# Editing a nanobody against SdhE

The target was the FAD assembly factor SdhE from Pseudomonadota.

Target sequence: MLNAEILREAEQRRLAWRCRRGMLELDIVLQRFVSEHFSGLTLAEMEQLDALLELPDNVFWDLVQGVNPQPGMAQSSIILEKLRASRPSAEQEAA

Starting nanobody, numbered sequentially rather than by an antibody scheme: EVQLVESGGGVVQPGGSLRLSCVASRIDVGLSTNAWYRQTPGNQRDWLATISIGGTTYYADSVKGRFTVSRDNAKNTVYLQMNSLRPEDTALYYCRDSKHGYWGQGTLVTVSS

The predicted pose of the binder on its target:
């Protein structure tokens, strides 16, 4: 029985639907991130993404760009590193 | 039906404190991202604070250092501790659950001299 996998896939679809934000720069990054990483996300990474998707677009975009960090909060996130790597300019420079 | 019920609002002097509660039913707050928003008449809801499933918190610049979001899973309740309140904090305050997209009914906070 694959009940846990069915729940995981449902959570992935829910998160993918929320990755469409209406801000051009952020949507380009999220679309690429969904295409390249979504099937391999761990539960912990999906939980991190869930929180980021609840932020306003400008706050989320600032975190992706690594600007205006939120001092006094736990900001370390493997998911942010993957999102930063999904930027077109980061791919050109990071190799 | 999933319900979120905010409470703890009231009238307070500038510089005062309030603690808001958001009690959930039919969902487990420990398995969702939870957030607080506020709204004044004629305006969009403004994001204030978010707490992840793992307990990571994020704050809007306007409340950073003054407000604290927390969660008590045993009581299925999300809290917003508000300190150093200002008149511009006067608003209707809402909690939100990420997995179901529900909003609470709101609790009114009035900060006036």
């Amino acid at each position: 029985m694959l009940n846990a996998e069915i729940l995981r896939e449902a959570e992935q679809r829910r998160l993918a639907w929320r990755c469409r934000r209406g801000m051009l720069e952020l949507d380009i990054v999220l679309q690429r991130f969904v295409s390249e990483h979504f099937s391999g996300l761990t539960l912990a990474e999906m939980e991190q993404l869930d929180a980021l998707l609840e932020l306003p677009d400008n706050v989320f975009w600032d975190l992706v760009q690594g600007v205006n960090p939120q001092p006094g909060m736990a900001q370390s996130s493997i998911i942010l590193e993957k999102l930063r790597a999904s930027r077109p300019s980061a791919e050109q420079e990071a190799a | 039906e999933v319900q979120l019920v905010e409470s703890g609002g009231g009238v307070v002097q500038p510089g005062g404190s309030l603690r808001l509660s958001c009690v959930a039913s039919r969902i487990d707050v420990g398995l969702s991202t939870n957030a607080w928003y506020r709204q004044t008449p004629g305006n969009q809801r403004d994001w204030l604070a978010t707490i992840s499933i793992g307990g990571t918190t994020y704050y809007a610049d306007s409340v950073k250092g003054r407000f604290t979001v927390s969660r008590d899973n045993a009581k299925n309740t999300v809290y917003l501790q508000m300190n150093s309140l200002r008149p511009e904090d006067t608003a209707l305050y809402y909690c939100r659950d990420s997995k179901h997209g529900y909003w609470g009914q709101g609790t009114l906070v009035t900060v006036s001299s």

All structures and binding outcomes described here were computed, not measured.

## 1. T to R at position 33

The first design changed T to R at position 33, in the binder's CDR1 loop. The threonine had hydrogen-bonded to target D50 and rested against A51 and E54. Edited this way, the binder was predicted to bind far less strongly, and it could not be placed reliably on the target. Arginine might seem a natural partner for two acidic residues, but it was probably too long for this spot. The starting design remained the parent.

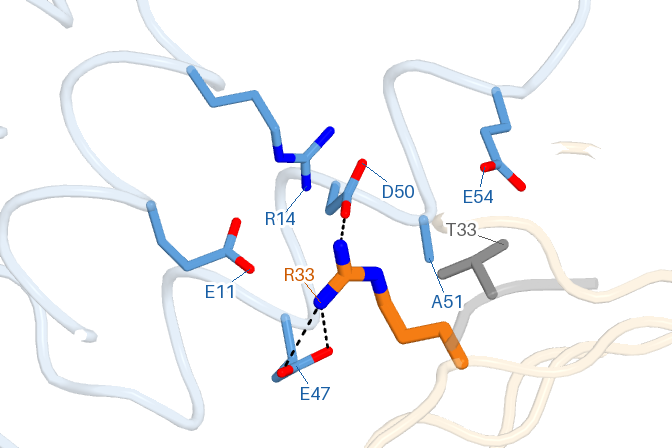
T to R at position 33, with the old side chain in gray, the new one in orange, and target residues including D50, A51 and E54 in blue. Only one of the repeated predictions is pictured each time, with dashes for its possible hydrogen bonds; only those that persist from model to model count as bonds in the text.

## 2. S to E at position 52, R to G at position 96

Binder S52, in CDR2, had only grazed target A51, while R96, in CDR3, had formed a salt bridge with target E54. The model suggested that replacing them with glutamate and glycine left affinity far lower than the parent's. No dependable binding arrangement emerged. Losing the salt bridge and adding negative charge near an acidic helix were both plausible causes, and this design could not separate them.

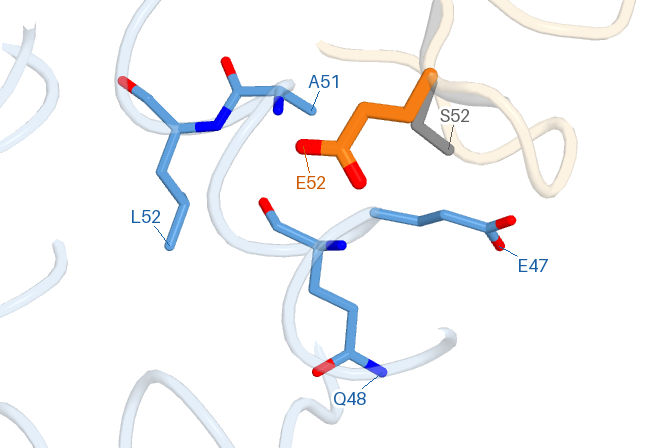
S to E at position 52, overlaid on the parent's pose beside target E47, Q48, A51 and L52.

## 3. Y to F at position 59, K to H at position 99

Binder Y59 had hydrogen-bonded through its backbone to target Q70, and binder K99 had lain against target R14. Owing to the two edits, the modelled complex strengthened, and this design became the parent.

F59 kept the backbone bond and added contact with target P71. H99 stayed against target R14 and formed hydrogen bonds to both E11 and R14. Aromatic rings stack well on proline, and a mostly neutral histidine should sit beside arginine more comfortably than lysine does. Either edit could have supplied the gain.

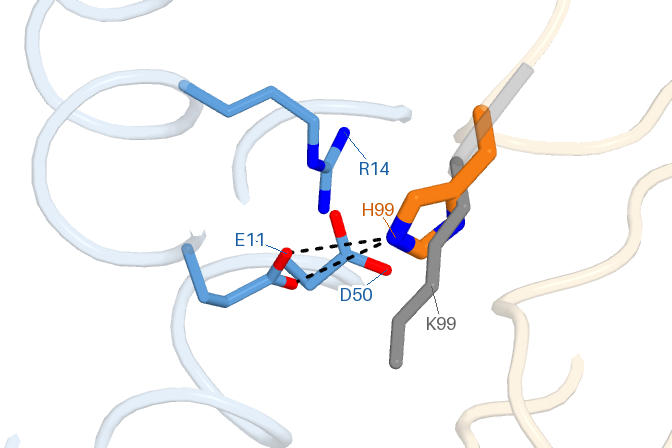
K to H at position 99, with target E11, R14 and D50.

## 4. T to V at position 33, I to M at position 53, S to L at position 98

Binder T33 had hydrogen-bonded to target D50 and the A51 backbone, and binder I53 had touched target E47. Binder S98 had also bonded to D50 and, through its backbone, to target R14. Against the parent, the triple edit likely lost on binding by a wide margin. Its placement was uncertain. Valine and leucine removed both hydroxyls serving D50, a plausible cost, though the methionine may have contributed too.

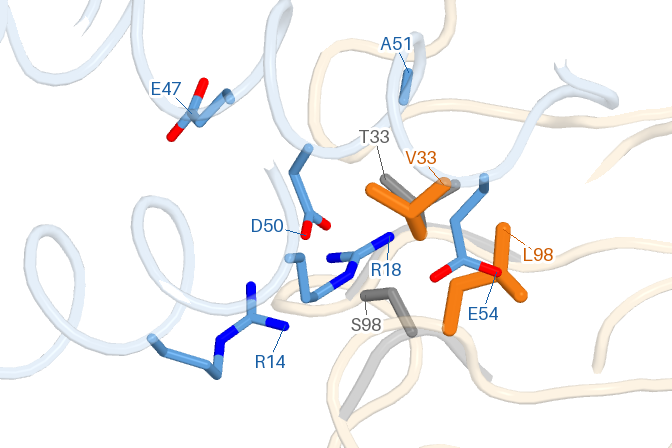
S to L at position 98 and T to V at position 33, overlaid on the parent's pose near target R14, D50, A51 and E54.

## 5. S to F at position 52

The binder's small S52 had made only glancing contact with target E47 and A51. With phenylalanine there, the binder was predicted to grip the target far worse, and the model settled on no trustworthy complex. A position with little contact does not necessarily have room to spare: the ring probably crowded the target helix.

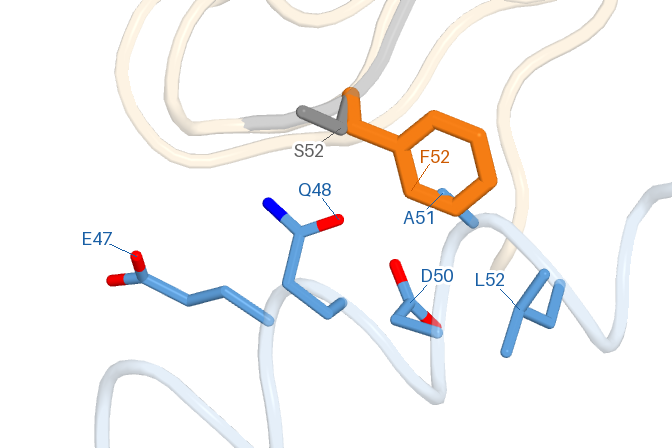
S to F at position 52, overlaid on the parent's pose near target E47, Q48 and A51.

## 6. T to Q at position 56, T to A at position 57, Y to F at position 58

In the binder's CDR2, T56 had touched target G72 and Q75, T57 had brushed target P71, and Y58 had nestled among target L52, L55, L63 and Q70. With all three edited, the computed association seemed to improve, and this design became the parent.

Q56 kept the G72 contact, and A57 formed a backbone-to-backbone hydrogen bond with G72. F58 met target A51, L55, L63, Q70, G72 and M73. Dropping the tyrosine hydroxyl may have suited this largely nonpolar patch and let the backbones approach, but the three edits shared the credit.

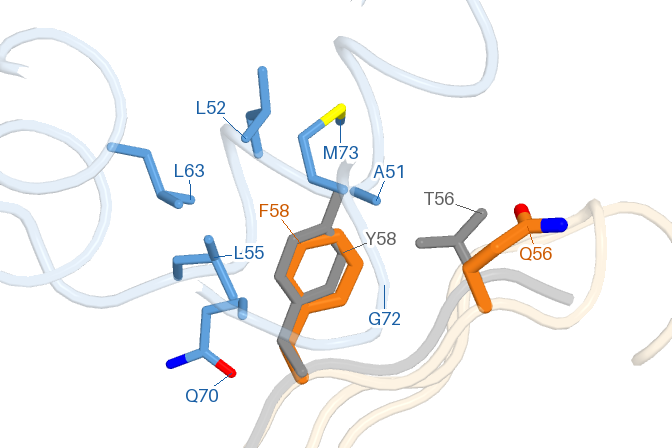
Y to F at position 58 and T to Q at position 56, with target residues including L55, L63, Q70, G72 and M73.

## 7. T to G at position 33, F to R at position 59

Binder T33 had held target D50 through both side-chain and backbone hydrogen bonds, while binder F59 had bonded to target Q70 and leaned on P71. Given glycine and arginine instead, the binder was expected to bind far less strongly. Its new contacts could not be assigned with confidence. Glycine removed a hydroxyl and arginine replaced a ring with a flexible, charged chain, so either could have been responsible.

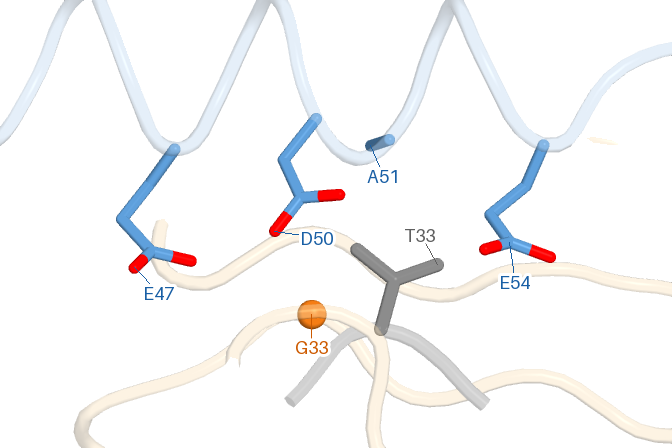
T to G at position 33, with target E47, D50, A51 and E54.

## 8. S to F at position 52, F to N at position 59

Binder S52 had scarcely reached target A51, and binder F59 had engaged target Q70 and P71. The model suggested that phenylalanine at 52 with asparagine at 59 left affinity far lower than before, and it offered no reliable pose. F52 alone had been damaging in design 5, so this result said little about asparagine.

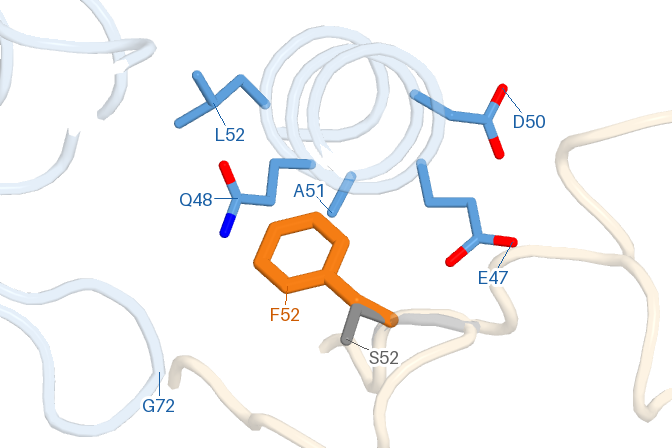
S to F at position 52, overlaid on the parent's pose near target E47, A51, L52 and G72.

## 9. T to H at position 33, H to Y at position 99

Binder T33 had sat against target D50, A51 and E54, and binder H99 had hydrogen-bonded to target E11 and R14. Owing to these two enlargements, the predicted complex weakened greatly, leaving its geometry in doubt. Histidine may have crowded the helix at position 33, and tyrosine may have been unable to reproduce the bonds at 99. Neither effect was isolated.

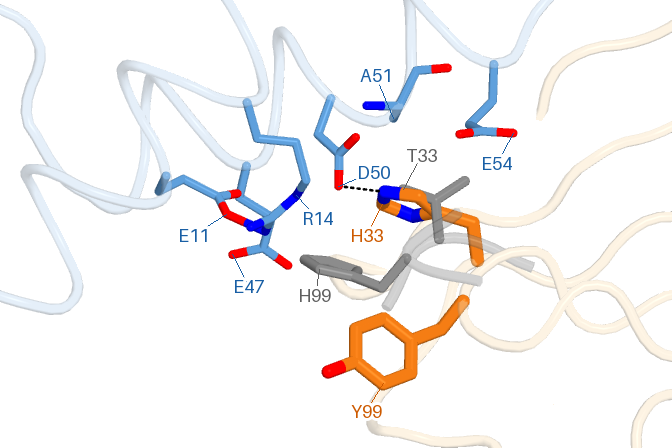
T to H at position 33 and H to Y at position 99, with target residues including E11, R14, D50 and E54.

## 10. F to I at position 58

The ring of binder F58 had spanned target A51, L55 and L63 and the loop residues Q70, G72 and M73. Against the parent, isoleucine likely lost heavily on binding.

I58 reached only L55, Q70 and M73. Its binder neighbors let go as well: Q56 and A57 lost target G72, and F59 lost target P71. Hydrophobicity alone was apparently insufficient, and the flat ring probably helped seat this whole stretch of CDR2.

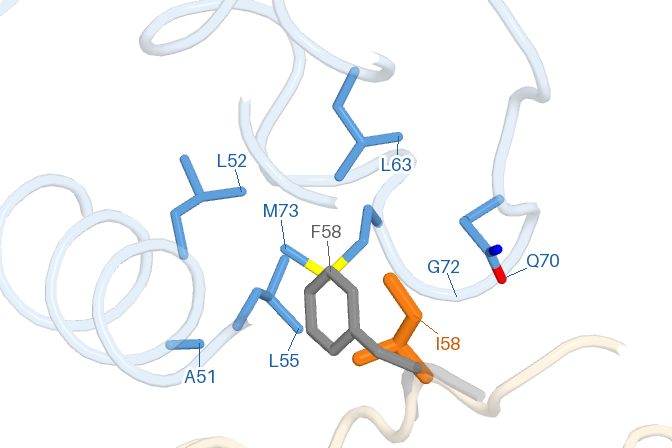
F to I at position 58, with target residues including A51, L55, L63, Q70 and M73.

## 11. S to D at position 98

Binder S98 had hydrogen-bonded to target D50 and R14 and rested against E54. With aspartate there, the binder was modelled to grip the target far worse. D98 still touched E54, but it placed a negative charge close to both D50 and E54, and binder T33 lost its backbone bond to D50. Trading a hydrogen-bond donor for a repelling carboxylate was the likely cause.

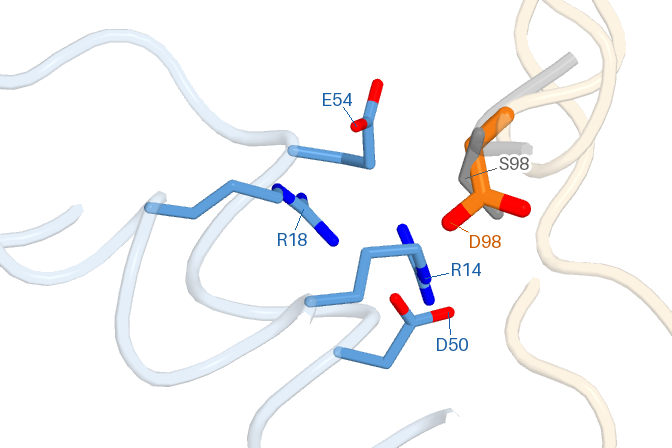
S to D at position 98, with target R14, R18, D50 and E54.

## 12. T to L at position 33

Binder T33 had bonded to target D50 while fitting against A51 and E54. With leucine in its place, the predicted association seemed to deteriorate sharply, and no well-defined complex resulted. Leucine and arginine, one nonpolar and one charged, had each fared badly as single edits, which suggested that threonine's compact shape, its hydroxyl or both mattered.

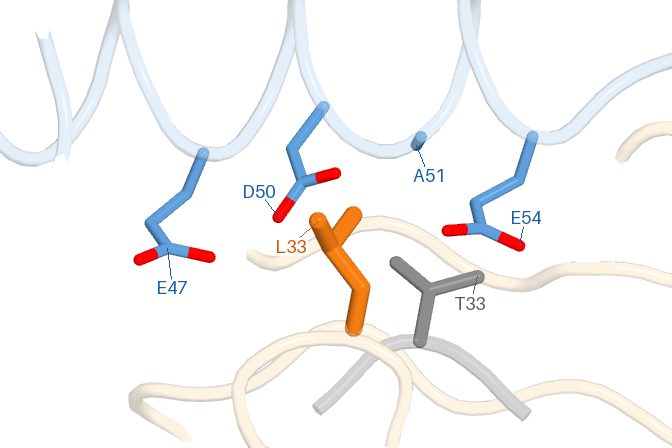
T to L at position 33, with target E47, D50, A51 and E54.

## 13. F to Y at position 58, F to Y at position 59

This design restored both starting tyrosines. Binder F58 had occupied the patch around target L55 and L63, and binder F59 had met target Q70 and P71. With the hydroxyls back, the binder was predicted to bind less strongly.

Y59 kept the same contacts, whereas Y58 gained target L52 but lost A51 and G72. Binder Q56 shifted from target G72 to M73, and binder A57 lost its bond to G72. That pattern pointed toward position 58 without proving it responsible.

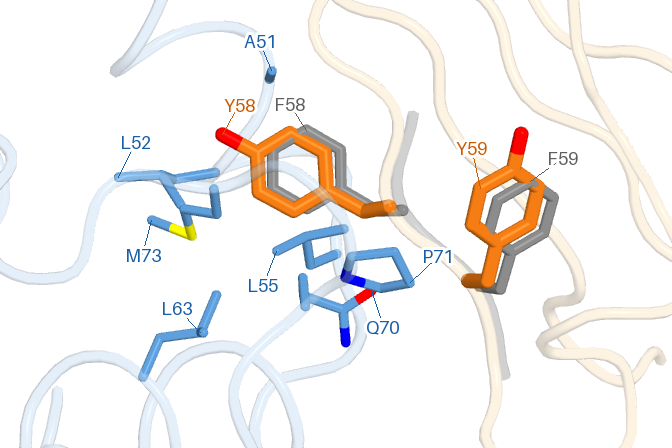
F to Y at positions 58 and 59, with target residues including L52, L55, Q70 and P71.

## 14. F to S at position 59, S to D at position 98

Binder F59 had lain against target P71 and bonded to Q70, and binder S98 had bonded to target D50 and R14. The model suggested that the two edits left affinity far lower than before. The binder's position was unresolved. The repulsion inferred in design 11 could account for this, so the effect of serine at 59 remained unknown.

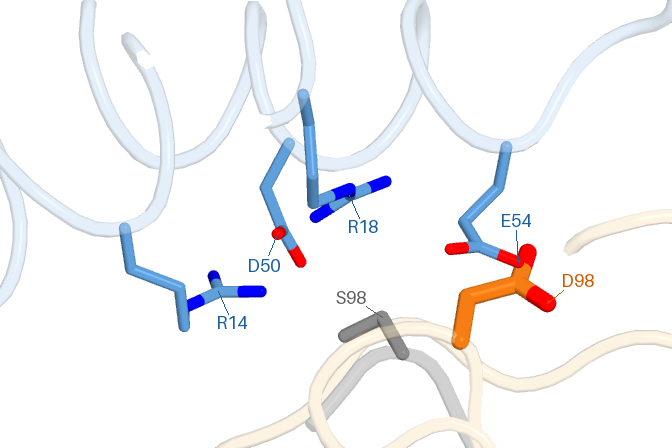
S to D at position 98, overlaid on the parent's pose beside target R14, R18, D50 and E54.

## 15. F to W at position 58

Binder F58 had linked the target's helical A51, L55 and L63 to the loop carrying Q70, G72 and M73. Owing to the edit to tryptophan, the computed complex weakened, though less severely than with isoleucine.

W58 retained only A51, L55 and M73. Binder A57 lost its bond to target G72, and F59 left target P71. An aromatic ring seemed useful here, but the larger one probably held the target loop away.

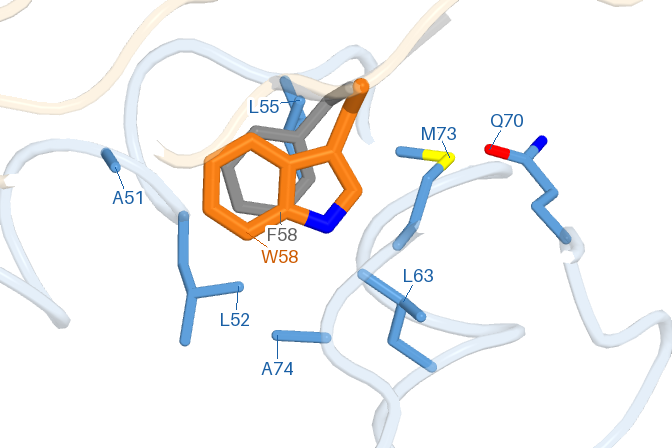
F to W at position 58, with target residues including A51, L55, L63 and M73.

## 16. I to L at position 53, F to Y at position 58, F to V at position 59

Binder I53 had touched target E47, F58 had covered the patch around target L55, and F59 had engaged target Q70 and P71. Against the parent, this combination likely lost a great deal of its predicted binding. The pose was too uncertain for contacts to explain why. Tyrosine at 58 had featured in the milder decline of design 13, hinting that leucine, valine or both added to the cost.

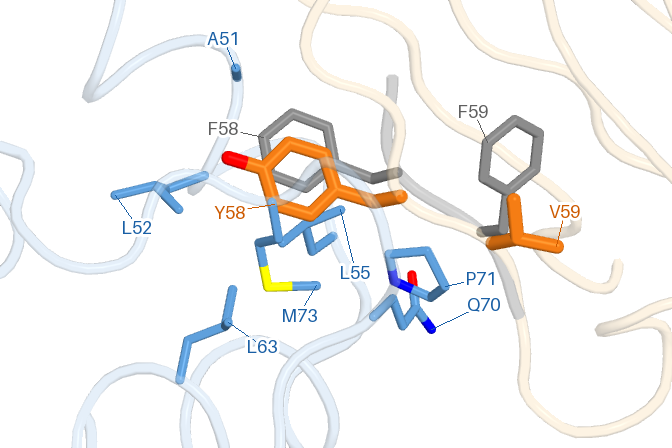
F to Y at position 58 and F to V at position 59, with target residues including L55, L63, Q70 and P71.

## 17. I to V at position 53

Binder I53 had rested against target E47. With valine, one carbon smaller, the binder was predicted to grip the target better, and this design became the parent.

V53 touched the same E47, so its own contacts did not explain the gain. Perhaps the shorter side chain let the binder settle more comfortably against the helix.

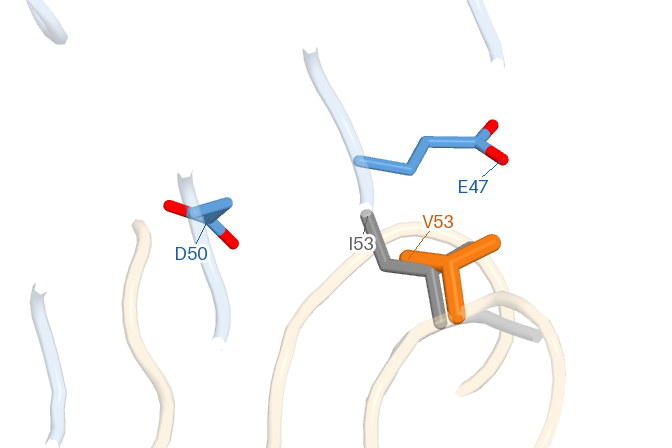
I to V at position 53, with target E47 and D50.

## 18. V to Y at position 53

Binder V53 had contacted only target E47. With tyrosine there, the modelled association seemed to deteriorate greatly, and the parent was kept.

Y53 reached both E47 and D50, and binder G54 gained a backbone hydrogen bond to E47. However, binder T33 lost its close fit against D50 and its bond to the backbone of target A51, while binder K64 lost its bond to the backbone of target P69. The bulky ring probably gained local contacts by displacing the binder elsewhere.

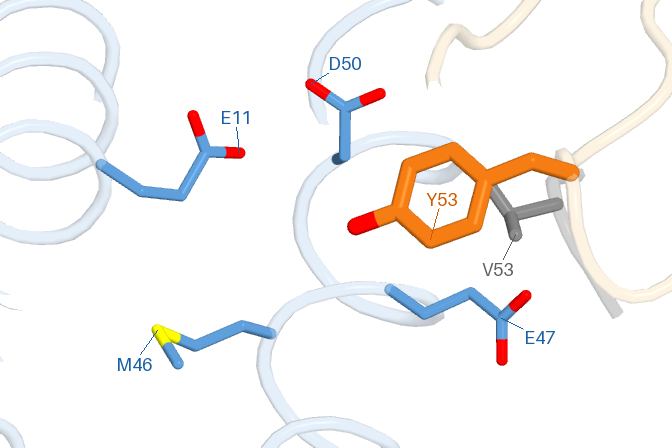
V to Y at position 53, with target E11, M46, E47 and D50.

## The resulting nanobody

Design 17 was the best overall, with a confidently modelled interface and far better predicted binding than the start. It carried I to V at position 53, T to Q at 56, T to A at 57, Y to F at both 58 and 59, and K to H at 99.

Final sequence: EVQLVESGGGVVQPGGSLRLSCVASRIDVGLSTNAWYRQTPGNQRDWLATISVGGQAFFADSVKGRFTVSRDNAKNTVYLQMNSLRPEDTALYYCRDSHHGYWGQGTLVTVSS

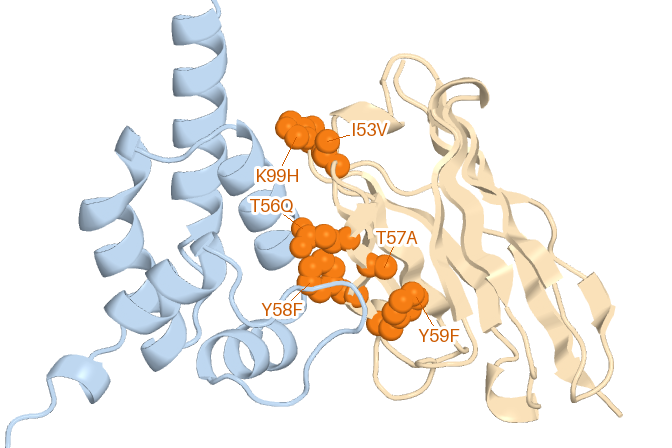
The whole final complex, with the target in pale blue, the binder in pale orange, and side chains that differ from the start as orange spheres.

## What SdhE wants from a binder

At the target's acidic helix, the predictions favored small hydroxyl-bearing side chains: binder T33 and S98 both hydrogen-bonded to D50. Binder R96 supplied a salt bridge to target E54, and H99 bonded to target E11 and R14, although neither position was edited alone.

At the nonpolar patch around target L55 and L63, they favored phenylalanine at binder position 58 over isoleucine, tryptophan and, less certainly, tyrosine. Binder W47 and T50, never edited, also covered L55. Binder F59 and K64 engaged the target loop from P69 to P71, but position 59 only ever changed alongside others, so its preference for phenylalanine stayed tentative.

Near target E47 and A51, the predictions favored compact residues, serine at binder position 52 and valine at 53. They argued against bulk at 33, 52 or 53, against negative charge at 98, and against gaining a local contact at the expense of the bonds around target D50 and A51.